Researcher: The target is an iron-sulphur cluster biosynthesis protein from Thermoactinomycetaceae: MSIKIHIDDQAAEALLEKRPEESAALRLAVMNEGCGCGGDIWFEMNWDLPQVDDLQIEEAGVRIILDLKSQEYLEKELFLHYTPEKDAFSLKSRNQIYLHHIHL

The starting antibody Fv, numbered sequentially along each chain (H: heavy, L: light; target residues take no prefix): VH: EVQLVQSGAEVKKPGESLKISCKGSGYTFTSNDIGWVRQMPGKGLEWMGFIDPLTGWTNYAPSFQGQVTISADKSISTAYLQWSSLKASDTAMYYCARRNLKLKIPAYDSWGQGTLVTVSS VL: DIQMTQSPSSLSASVGDRVTITCRASQSISSFLAWYQQKPGKAPKLLIYAASSLQSGVPSRFSGSGSGTDFTLTISSLQPEDFATYYCQQFYSSPYTFGQGTKVEIK

Predicted complex (target, then binder):
């Protein structure tokens, strides 16, 4: 296991409240569209059911899953934040913002 | 009614292998985790690790990583704790417990009766 | 690893006494704390989850409080069946460590 995700207390609380069922985990996924030249990728975050080949991470009561391919596009230290006023999540590293203003 | 029924007491010698079991009933086995807890004679509770039976994902306490194997067979609703080579220091009571994911913050709400493992020369 | 320290390690009390047991985490664990009761030769039994939520079937004389690093289990009026060892456990971050236990004995 090579990815560390820091989840602030507000984010952990919000994720646990929003979880649709006890077996659901938070999937981080890299998506692409177009020719596959590396210019058209984006990230998504949503509830999903764990699959056998997923990397799984558990922190602050939150289970997070990534398929093997998506792991290649993420840095090794990530921060998950929640803004209560906007009811929105963000995912970032020290170097970039992966996701901003995500509603679950 | 949720029940976890463990295999019976074991008496073993150092170097022998052992696999003990924990069978769950009264709930959907793959919707919850099974944890393993050691209690050495006269001592407190030690968390060893857990398994998600749906995917086989395991999580171990560092002191138990590489010392035991946690596994599950979801087709028969059973989790296992296994040693390849027992040591005298493995003498203890071993409990399985269900982590109830329906609770807002999960906890071990159902426990097996325990399996006493005695390892002596 | 998050260390969980209970105090006292043992206490003596009479039926009817108010008993307070504390559990301290080496870092904040929010409300990710459970309390268990264990009688000799028996498996642990869940009393309190999420620091303060009473498990179904547990008498109302048991209550839990706290958040962050400092947590308390209270038995408002000790009964004969409450003489046991009590453990806290954190579920914030793996490994999900227990406190060392508090033995409650009859005076």
């Amino acid at each position: 296991m090579s990815i560390k995700i820091h989840i602030d207390d507000q984010a952990a609380e919000a994720l646990l409240e929003k979880r649709p069922e006890e077996s659901a985990a938070l999937r981080l996924a890299v998506m692409n569209e177009g020719c596959g030249c590396g210019g058209d990728i984006w990230f998504e975050m949503n509830w999903d059911l764990p699959q056998v080949d997923d990397l799984q991470i558990e922190e602050a009561g939150v289970r997070i899953i990534l398929d093997l391919k998506s792991q290649e596009y993420l840095e090794k230290e990530l921060f998950l934040h929640y803004t209560p006023e906007k009811d929105a999540f963000s995912l970032k590293s020290r170097n970039q913002i992966y996701l901003h203003h995500i509603h679950l | 009614e949720v029940q976890l029924v463990q295999s019976g007491a074991e008496v073993k010698k150092p170097g022998e292998s052992l696999k003990i079991s924990c069978k769950g009933s009264g709930y959907t086995f793959t919707s919850n985790d099974i944890g393993w807890v050691r209690q050495m004679p006269g001592k407190g509770l030690e968390w060893m690790g857990f398994i998600d039976p749906l995917t086989g994902w395991t999580n171990y306490a560092p002191s138990f990583q590489g010392q035991v194997t946690i596994s599950a067979d979801k087709s028969i609703s059973t989790a296992y704790l296994q040693w390849s080579s027992l040591k005298a220091s493995d003498t203890a009571m071993y409990y399985c417990a269900r982590r109830n994911l329906k609770l807002k913050i999960p906890a071990y709400d159902s426990w097996g009766q325990g399996t006493l493992v005695t390892v002596s020369s | 690893d998050i260390q969980m320290t209970q105090s006292p390690s043992s206490l003596s009390a009479s039926v009817g006494d108010r008993v307070t047991i504390t559990c301290r985490a080496s870092q904040s664990i929010s409300s990710f704390l459970a309390w268990y009761q264990q009688k000799p030769g028996k498996a642990p039994k869940l009393l309190i989850y999420a620091a303060s939520s009473l498990q179904s079937g547990v008498p109302s004389r048991f209550s839990g409080s706290g958040s962050g690093t400092d947590f308390t289990l209270t038995i408002s009026s000790l009964q004969p069946e409450d003489f046991a060892t009590y453990y806290c456990q954190q579920f914030y971050s793996s490994p999900y460590t227990f406190g060392q236990g508090t033995k409650v004995e009859i005076k």

All structures and binding effects here are computed, not measured.

Are H:S31R in CDR-H1 and H:L54H in CDR-H2 bad news for binding?

Modeller: No, predicted binding rises, and both carry forward. H:Ser31 only grazes Glu22, whereas the long, positive arginine forms salt bridges with Glu21 and Glu22 in an acidic loop. H:His54 brushes Pro50, where leucine has no steady contact. Charge pairing is the likelier explanation, but this round cannot separate the mutations.

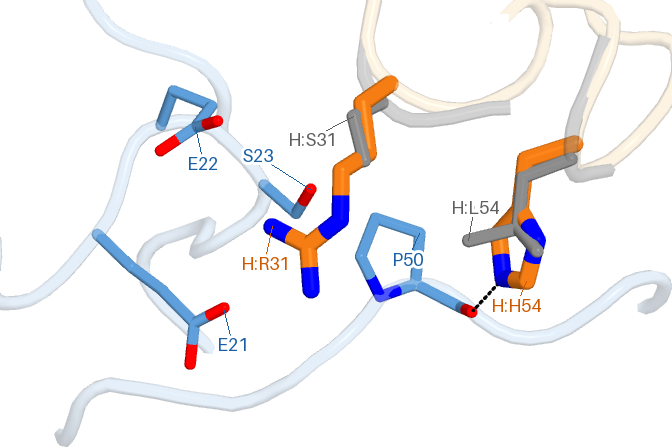
H:S31R and H:L54H near Glu21, Glu22 and Pro50, with old side chains gray, new ones orange and target residues blue. Each close-up shows one of several predicted models, with close polar atoms joined by dashes; the description keeps to bonds found in a majority of the models.

Researcher: Would swapping the incumbent for its L:Y92R variant, in CDR-L3, improve our hit?

Modeller: Yes, a predicted improvement, making it the incumbent. Tyrosine hydrogen-bonds to Asp9. Arginine forms salt bridges with Asp9 and Glu59 and hydrogen-bonds to the Ile7 backbone, while keeping the packing and backbone hydrogen bond with Ala60. A positive charge apparently suits this acidic spot.

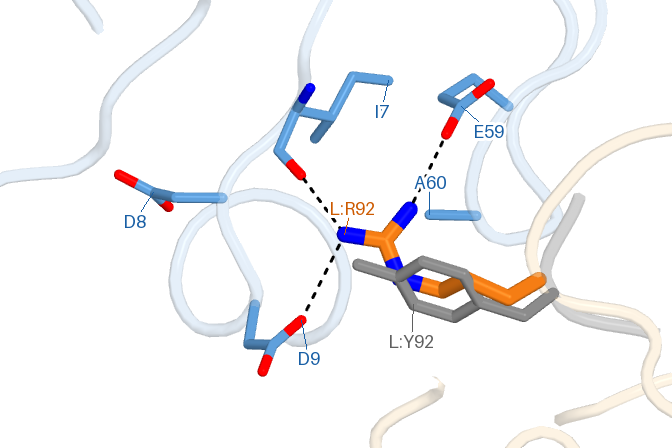
L:Y92R with Ile7, Asp9, Glu59 and Ala60.

Researcher: Sort H:W57L, in CDR-H2: stronger binder, weaker binder or no change?

Modeller: A much weaker binder, as modelled. Tryptophan's broad ring lies against Gln56, Ile57 and Glu58 on a target strand, and against Arg63. Leucine reaches only Gln56, so it probably covers too little surface.

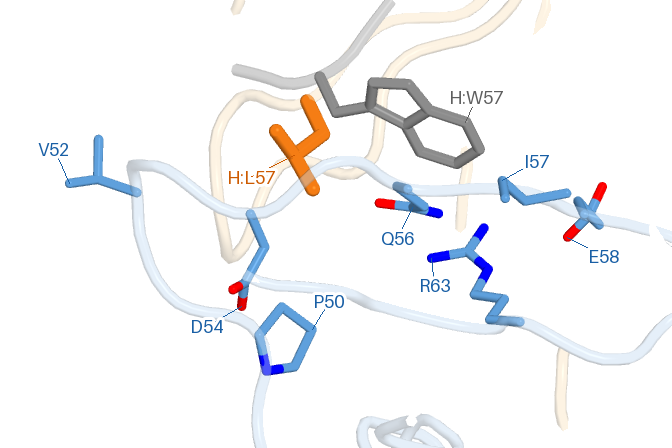
H:W57L beside Gln56, Ile57, Glu58 and Arg63.

Researcher: How does a variant with H:D33E in CDR-H1 and H:I105T in CDR-H3 compare with the incumbent?

Modeller: It is predicted to bind more weakly. H:Asp33 forms a salt bridge with Arg63; the longer glutamate loses it yet stays near the like-charged Glu58. That could explain the drop, though H:I105T may contribute despite neither side chain touching the target steadily.

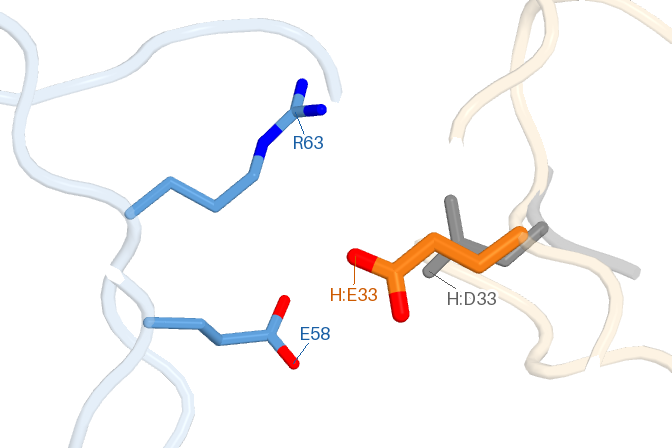
H:D33E with Glu58 and Arg63.

Researcher: Does binding survive H:D52E, in CDR-H2, intact?

Modeller: Yes, essentially intact in the prediction, so the incumbent stays. Aspartate's salt bridge with Arg63 gives way to glutamate packing against that residue, and H:Thr55 picks up Gln51. The new packing may offset the loss.

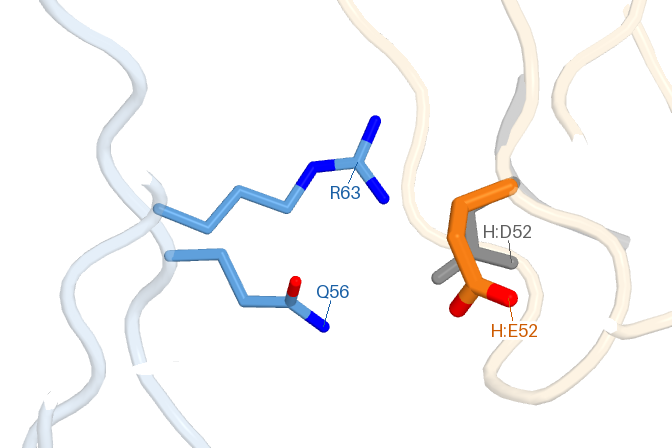
H:D52E with Gln56 and Arg63.

Researcher: Is H:L101M, in CDR-H3, bad news?

Modeller: No, the predicted news is neutral, and leucine stays. Both side chains pack against Glu22. The methionine variant adds a backbone hydrogen bond to Arg19, without evident benefit.

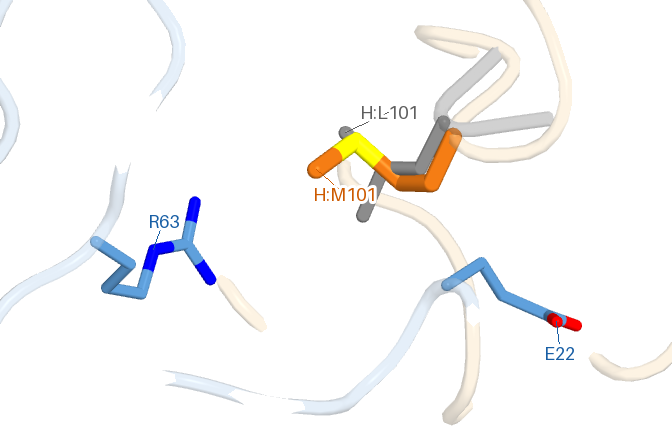
H:L101M with Glu22 and Arg63.

Researcher: Would taking H:L101F with L:Y96F, in CDR-L3, improve our hit?

Modeller: No, it is a lateral move by prediction, and neither is kept. H:Phe101 packs on Arg63 as well as Glu22. L:Phe96 lacks the hydroxyl that hydrogen-bonds to Glu58, and H:Arg31 loses its Glu22 salt bridge. Gains and losses may cancel.

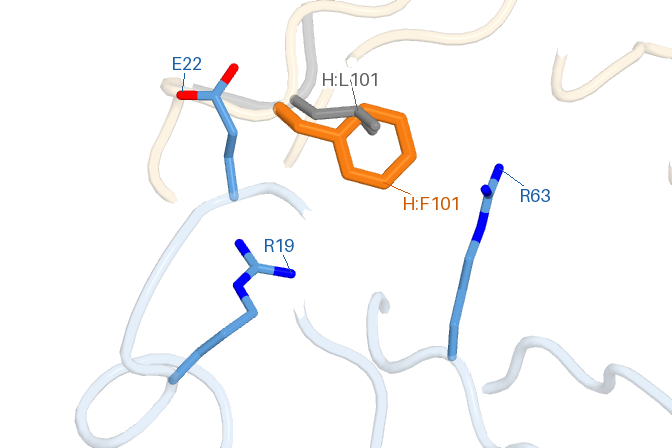
H:L101F with Arg19, Glu22 and Arg63.

Researcher: Which bin for H:K104F, in CDR-H3: stronger, weaker or unchanged?

Modeller: Far weaker predicted binding. Lysine forms a salt bridge with Glu17, which the uncharged phenylalanine cannot replace; its ring merely skims Leu16. H:Leu101 also loses its packing on Glu22, suggesting that the effect spreads along the loop.

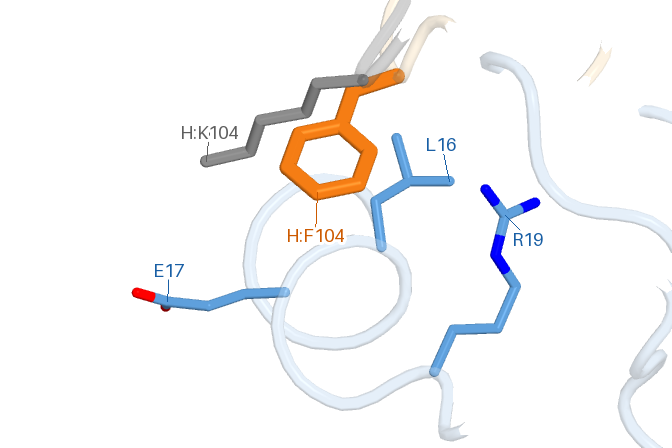
H:K104F near Leu16, Glu17 and Arg19.

Researcher: Describe how H:L101F with H:P106G, both in CDR-H3, binds against the incumbent's standard.

Modeller: More weakly, the model says. H:Phe101 keeps the Glu22 packing and adds a backbone hydrogen bond to Arg19, but H:Arg31 again loses its Glu22 salt bridge. Neither proline nor glycine contacts the target steadily. Glycine might loosen the loop, although its effect is not isolated.

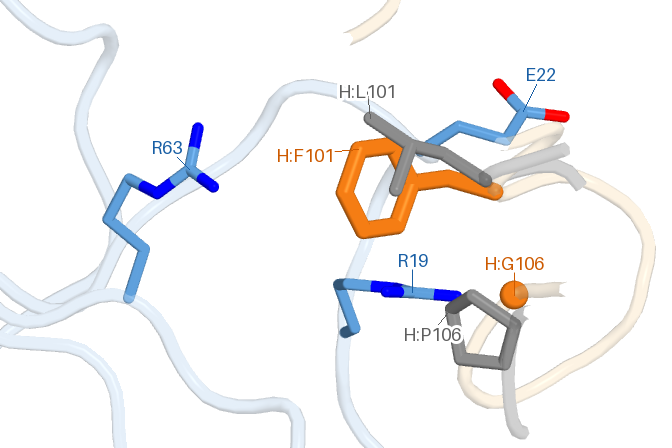
H:L101F and H:P106G, with Arg19, Glu22 and Arg63.

Researcher: Does binding come through H:F50E, in CDR-H2, intact?

Modeller: No, it is expected to weaken. Phenylalanine touches Glu58 and Arg63 only lightly, but glutamate puts a negative charge beside Glu58, and H:Trp57 loses its packing on Ile57, Glu58 and Arg63. Repulsion and lost support for the tryptophan are both plausible causes.

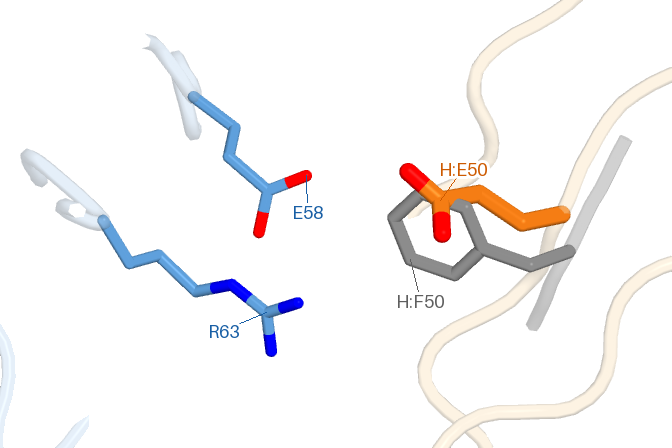
H:F50E with Glu58 and Arg63.

Researcher: Frankly, is H:W57E bad news?

Modeller: Yes, predicted binding suffers badly. Like leucine, glutamate retains only the Gln56 packing, and new hydrogen bonds from H:Asp52 and H:His54 do not compensate. With greasy and charged replacements both faring poorly, the large ring seems to be what matters.

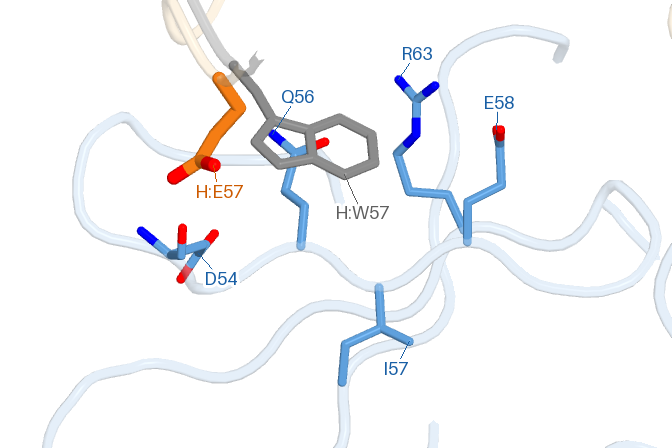
H:W57E beside Gln56, Ile57, Glu58 and Arg63.

Researcher: Would adopting H:I105T with L:Y96F be an improvement?

Modeller: No, a predicted setback. The hydrogen bond from L:Tyr96 to Glu58 disappears, while H:Thr105, like isoleucine, makes no steady contact. L:Y96F appears in a neutral pair earlier and H:I105T in a weaker one, but neither is tested alone, so the cause remains open.

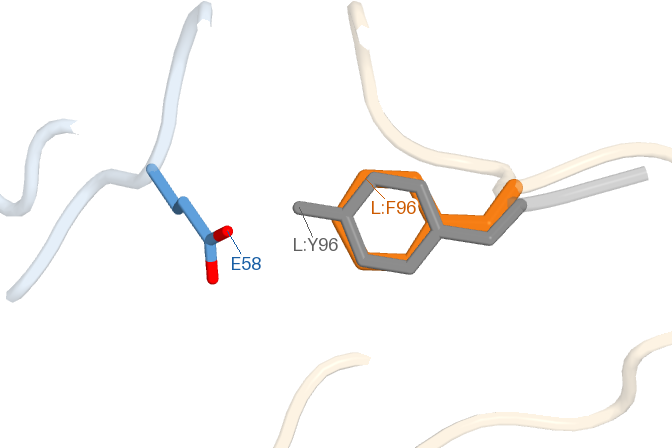
L:Y96F with Glu58.

Researcher: Sort L:S93F, in CDR-L3: stronger, weaker or unchanged?

Modeller: A stronger binder by prediction, and the new incumbent. Serine's hydrogen bond to Glu59 becomes ring packing on that residue. H:Pro106 now rests on Leu16 and H:His54 hydrogen-bonds to the Pro50 backbone, although H:Trp57 loses its Arg63 packing and L:Arg92 its backbone bond with Ala60. Covering Glu59 may be worth more than an exposed hydrogen bond, but the wider shifts could also matter.

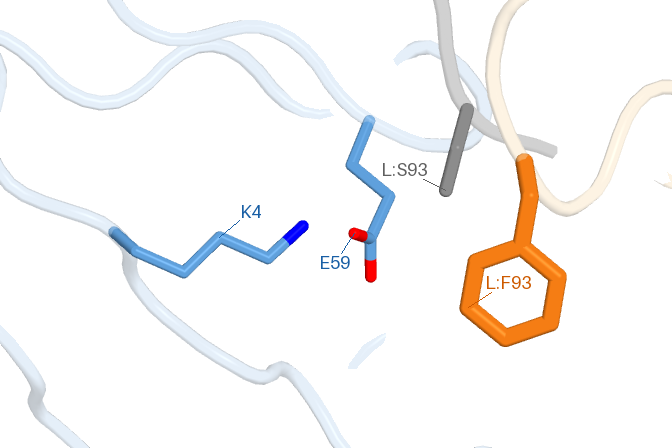
L:S93F with Lys4 and Glu59.

Researcher: How does a variant with H:R99E and H:K104R, both in CDR-H3, compare with that incumbent?

Modeller: Its predicted binding is far weaker, and the model cannot place it reliably on the target. In the incumbent, H:Arg99 forms a salt bridge with Glu58 despite lying near Arg63, while H:Lys104 now just brushes Leu16. Reversing the charge facing Glu58 is the likelier cause, since H:K104R preserves charge, but the pair cannot prove that.

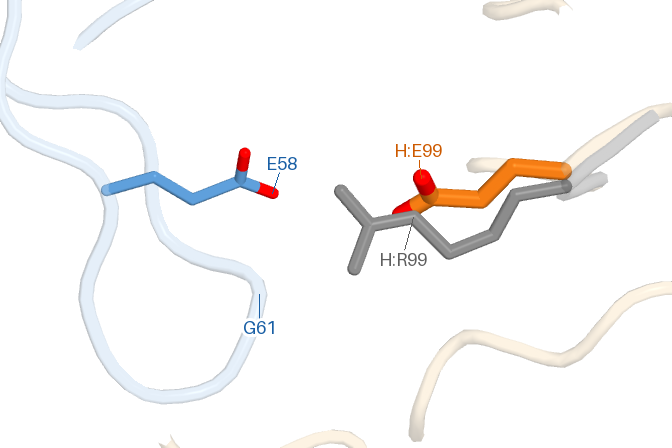
H:R99E with Glu58 and Gly61.

Researcher: Does binding survive L:R92N intact?

Modeller: No, it falls sharply in the prediction, again without a trustworthy pose, so the new contacts are unknown. Short, neutral asparagine cannot reproduce arginine's salt bridges with Asp9 and Glu59, and may not reach the Ile7 backbone. The earlier tyrosine is neutral too and does dock, so size probably matters alongside charge.

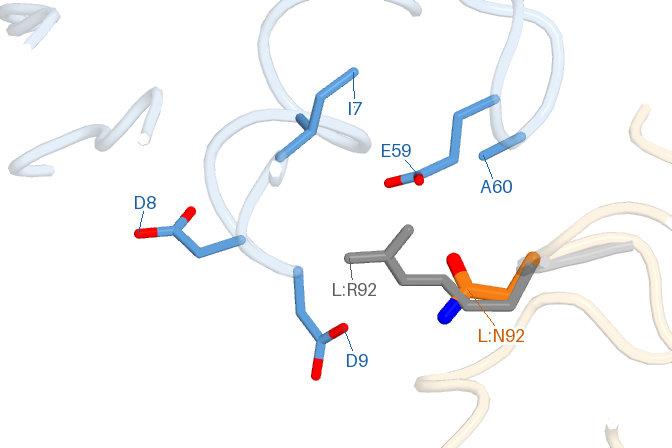
L:R92N laid onto the earlier design's pose, with Ile7, Asp9, Glu59 and Ala60.

Researcher: Which design comes out best?

Modeller: The one carrying H:S31R, H:L54H, L:Y92R and L:S93F, with a confidently modelled interface and far better predicted binding than the start: VH: EVQLVQSGAEVKKPGESLKISCKGSGYTFTRNDIGWVRQMPGKGLEWMGFIDPHTGWTNYAPSFQGQVTISADKSISTAYLQWSSLKASDTAMYYCARRNLKLKIPAYDSWGQGTLVTVSS VL: DIQMTQSPSSLSASVGDRVTITCRASQSISSFLAWYQQKPGKAPKLLIYAASSLQSGVPSRFSGSGSGTDFTLTISSLQPEDFATYYCQQFRFSPYTFGQGTKVEIK

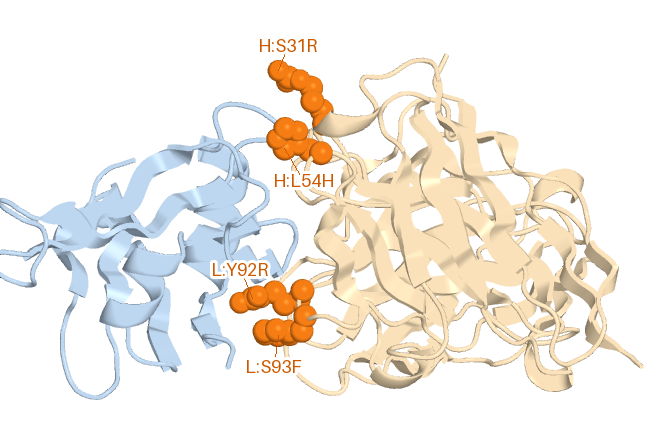
The final complex, target pale blue and binder pale orange, with side chains that differ from the start as orange spheres.

Researcher: What does this target want from a binder?

Modeller: The predictions favor long, positive side chains facing its acidic patches: L:Arg92 at Asp9 and Glu59 and, on evidence from paired mutations, H:Arg31 at Glu21 and Glu22 and H:Arg99 at Glu58. They also favor keeping H:Lys104, although its Glu17 salt bridge does not persist in the final model.

Aromatic rings suit the exposed strand: H:Trp57 over Gln56 and Glu58, H:Phe50 beside Glu58, and L:Phe93 on Glu59. Arg63 pairs with H:Asp33 and H:Asp52, the latter tolerating glutamate, while H:Leu101 tolerates methionine.

The predictions argue against new negative charge near Glu58, smaller side chains at H:Trp57 or L:Arg92, and trading the charge of H:Lys104 for a ring. Lacking steady target contact, as H:Ile105 does, is no guarantee that a residue is free to change.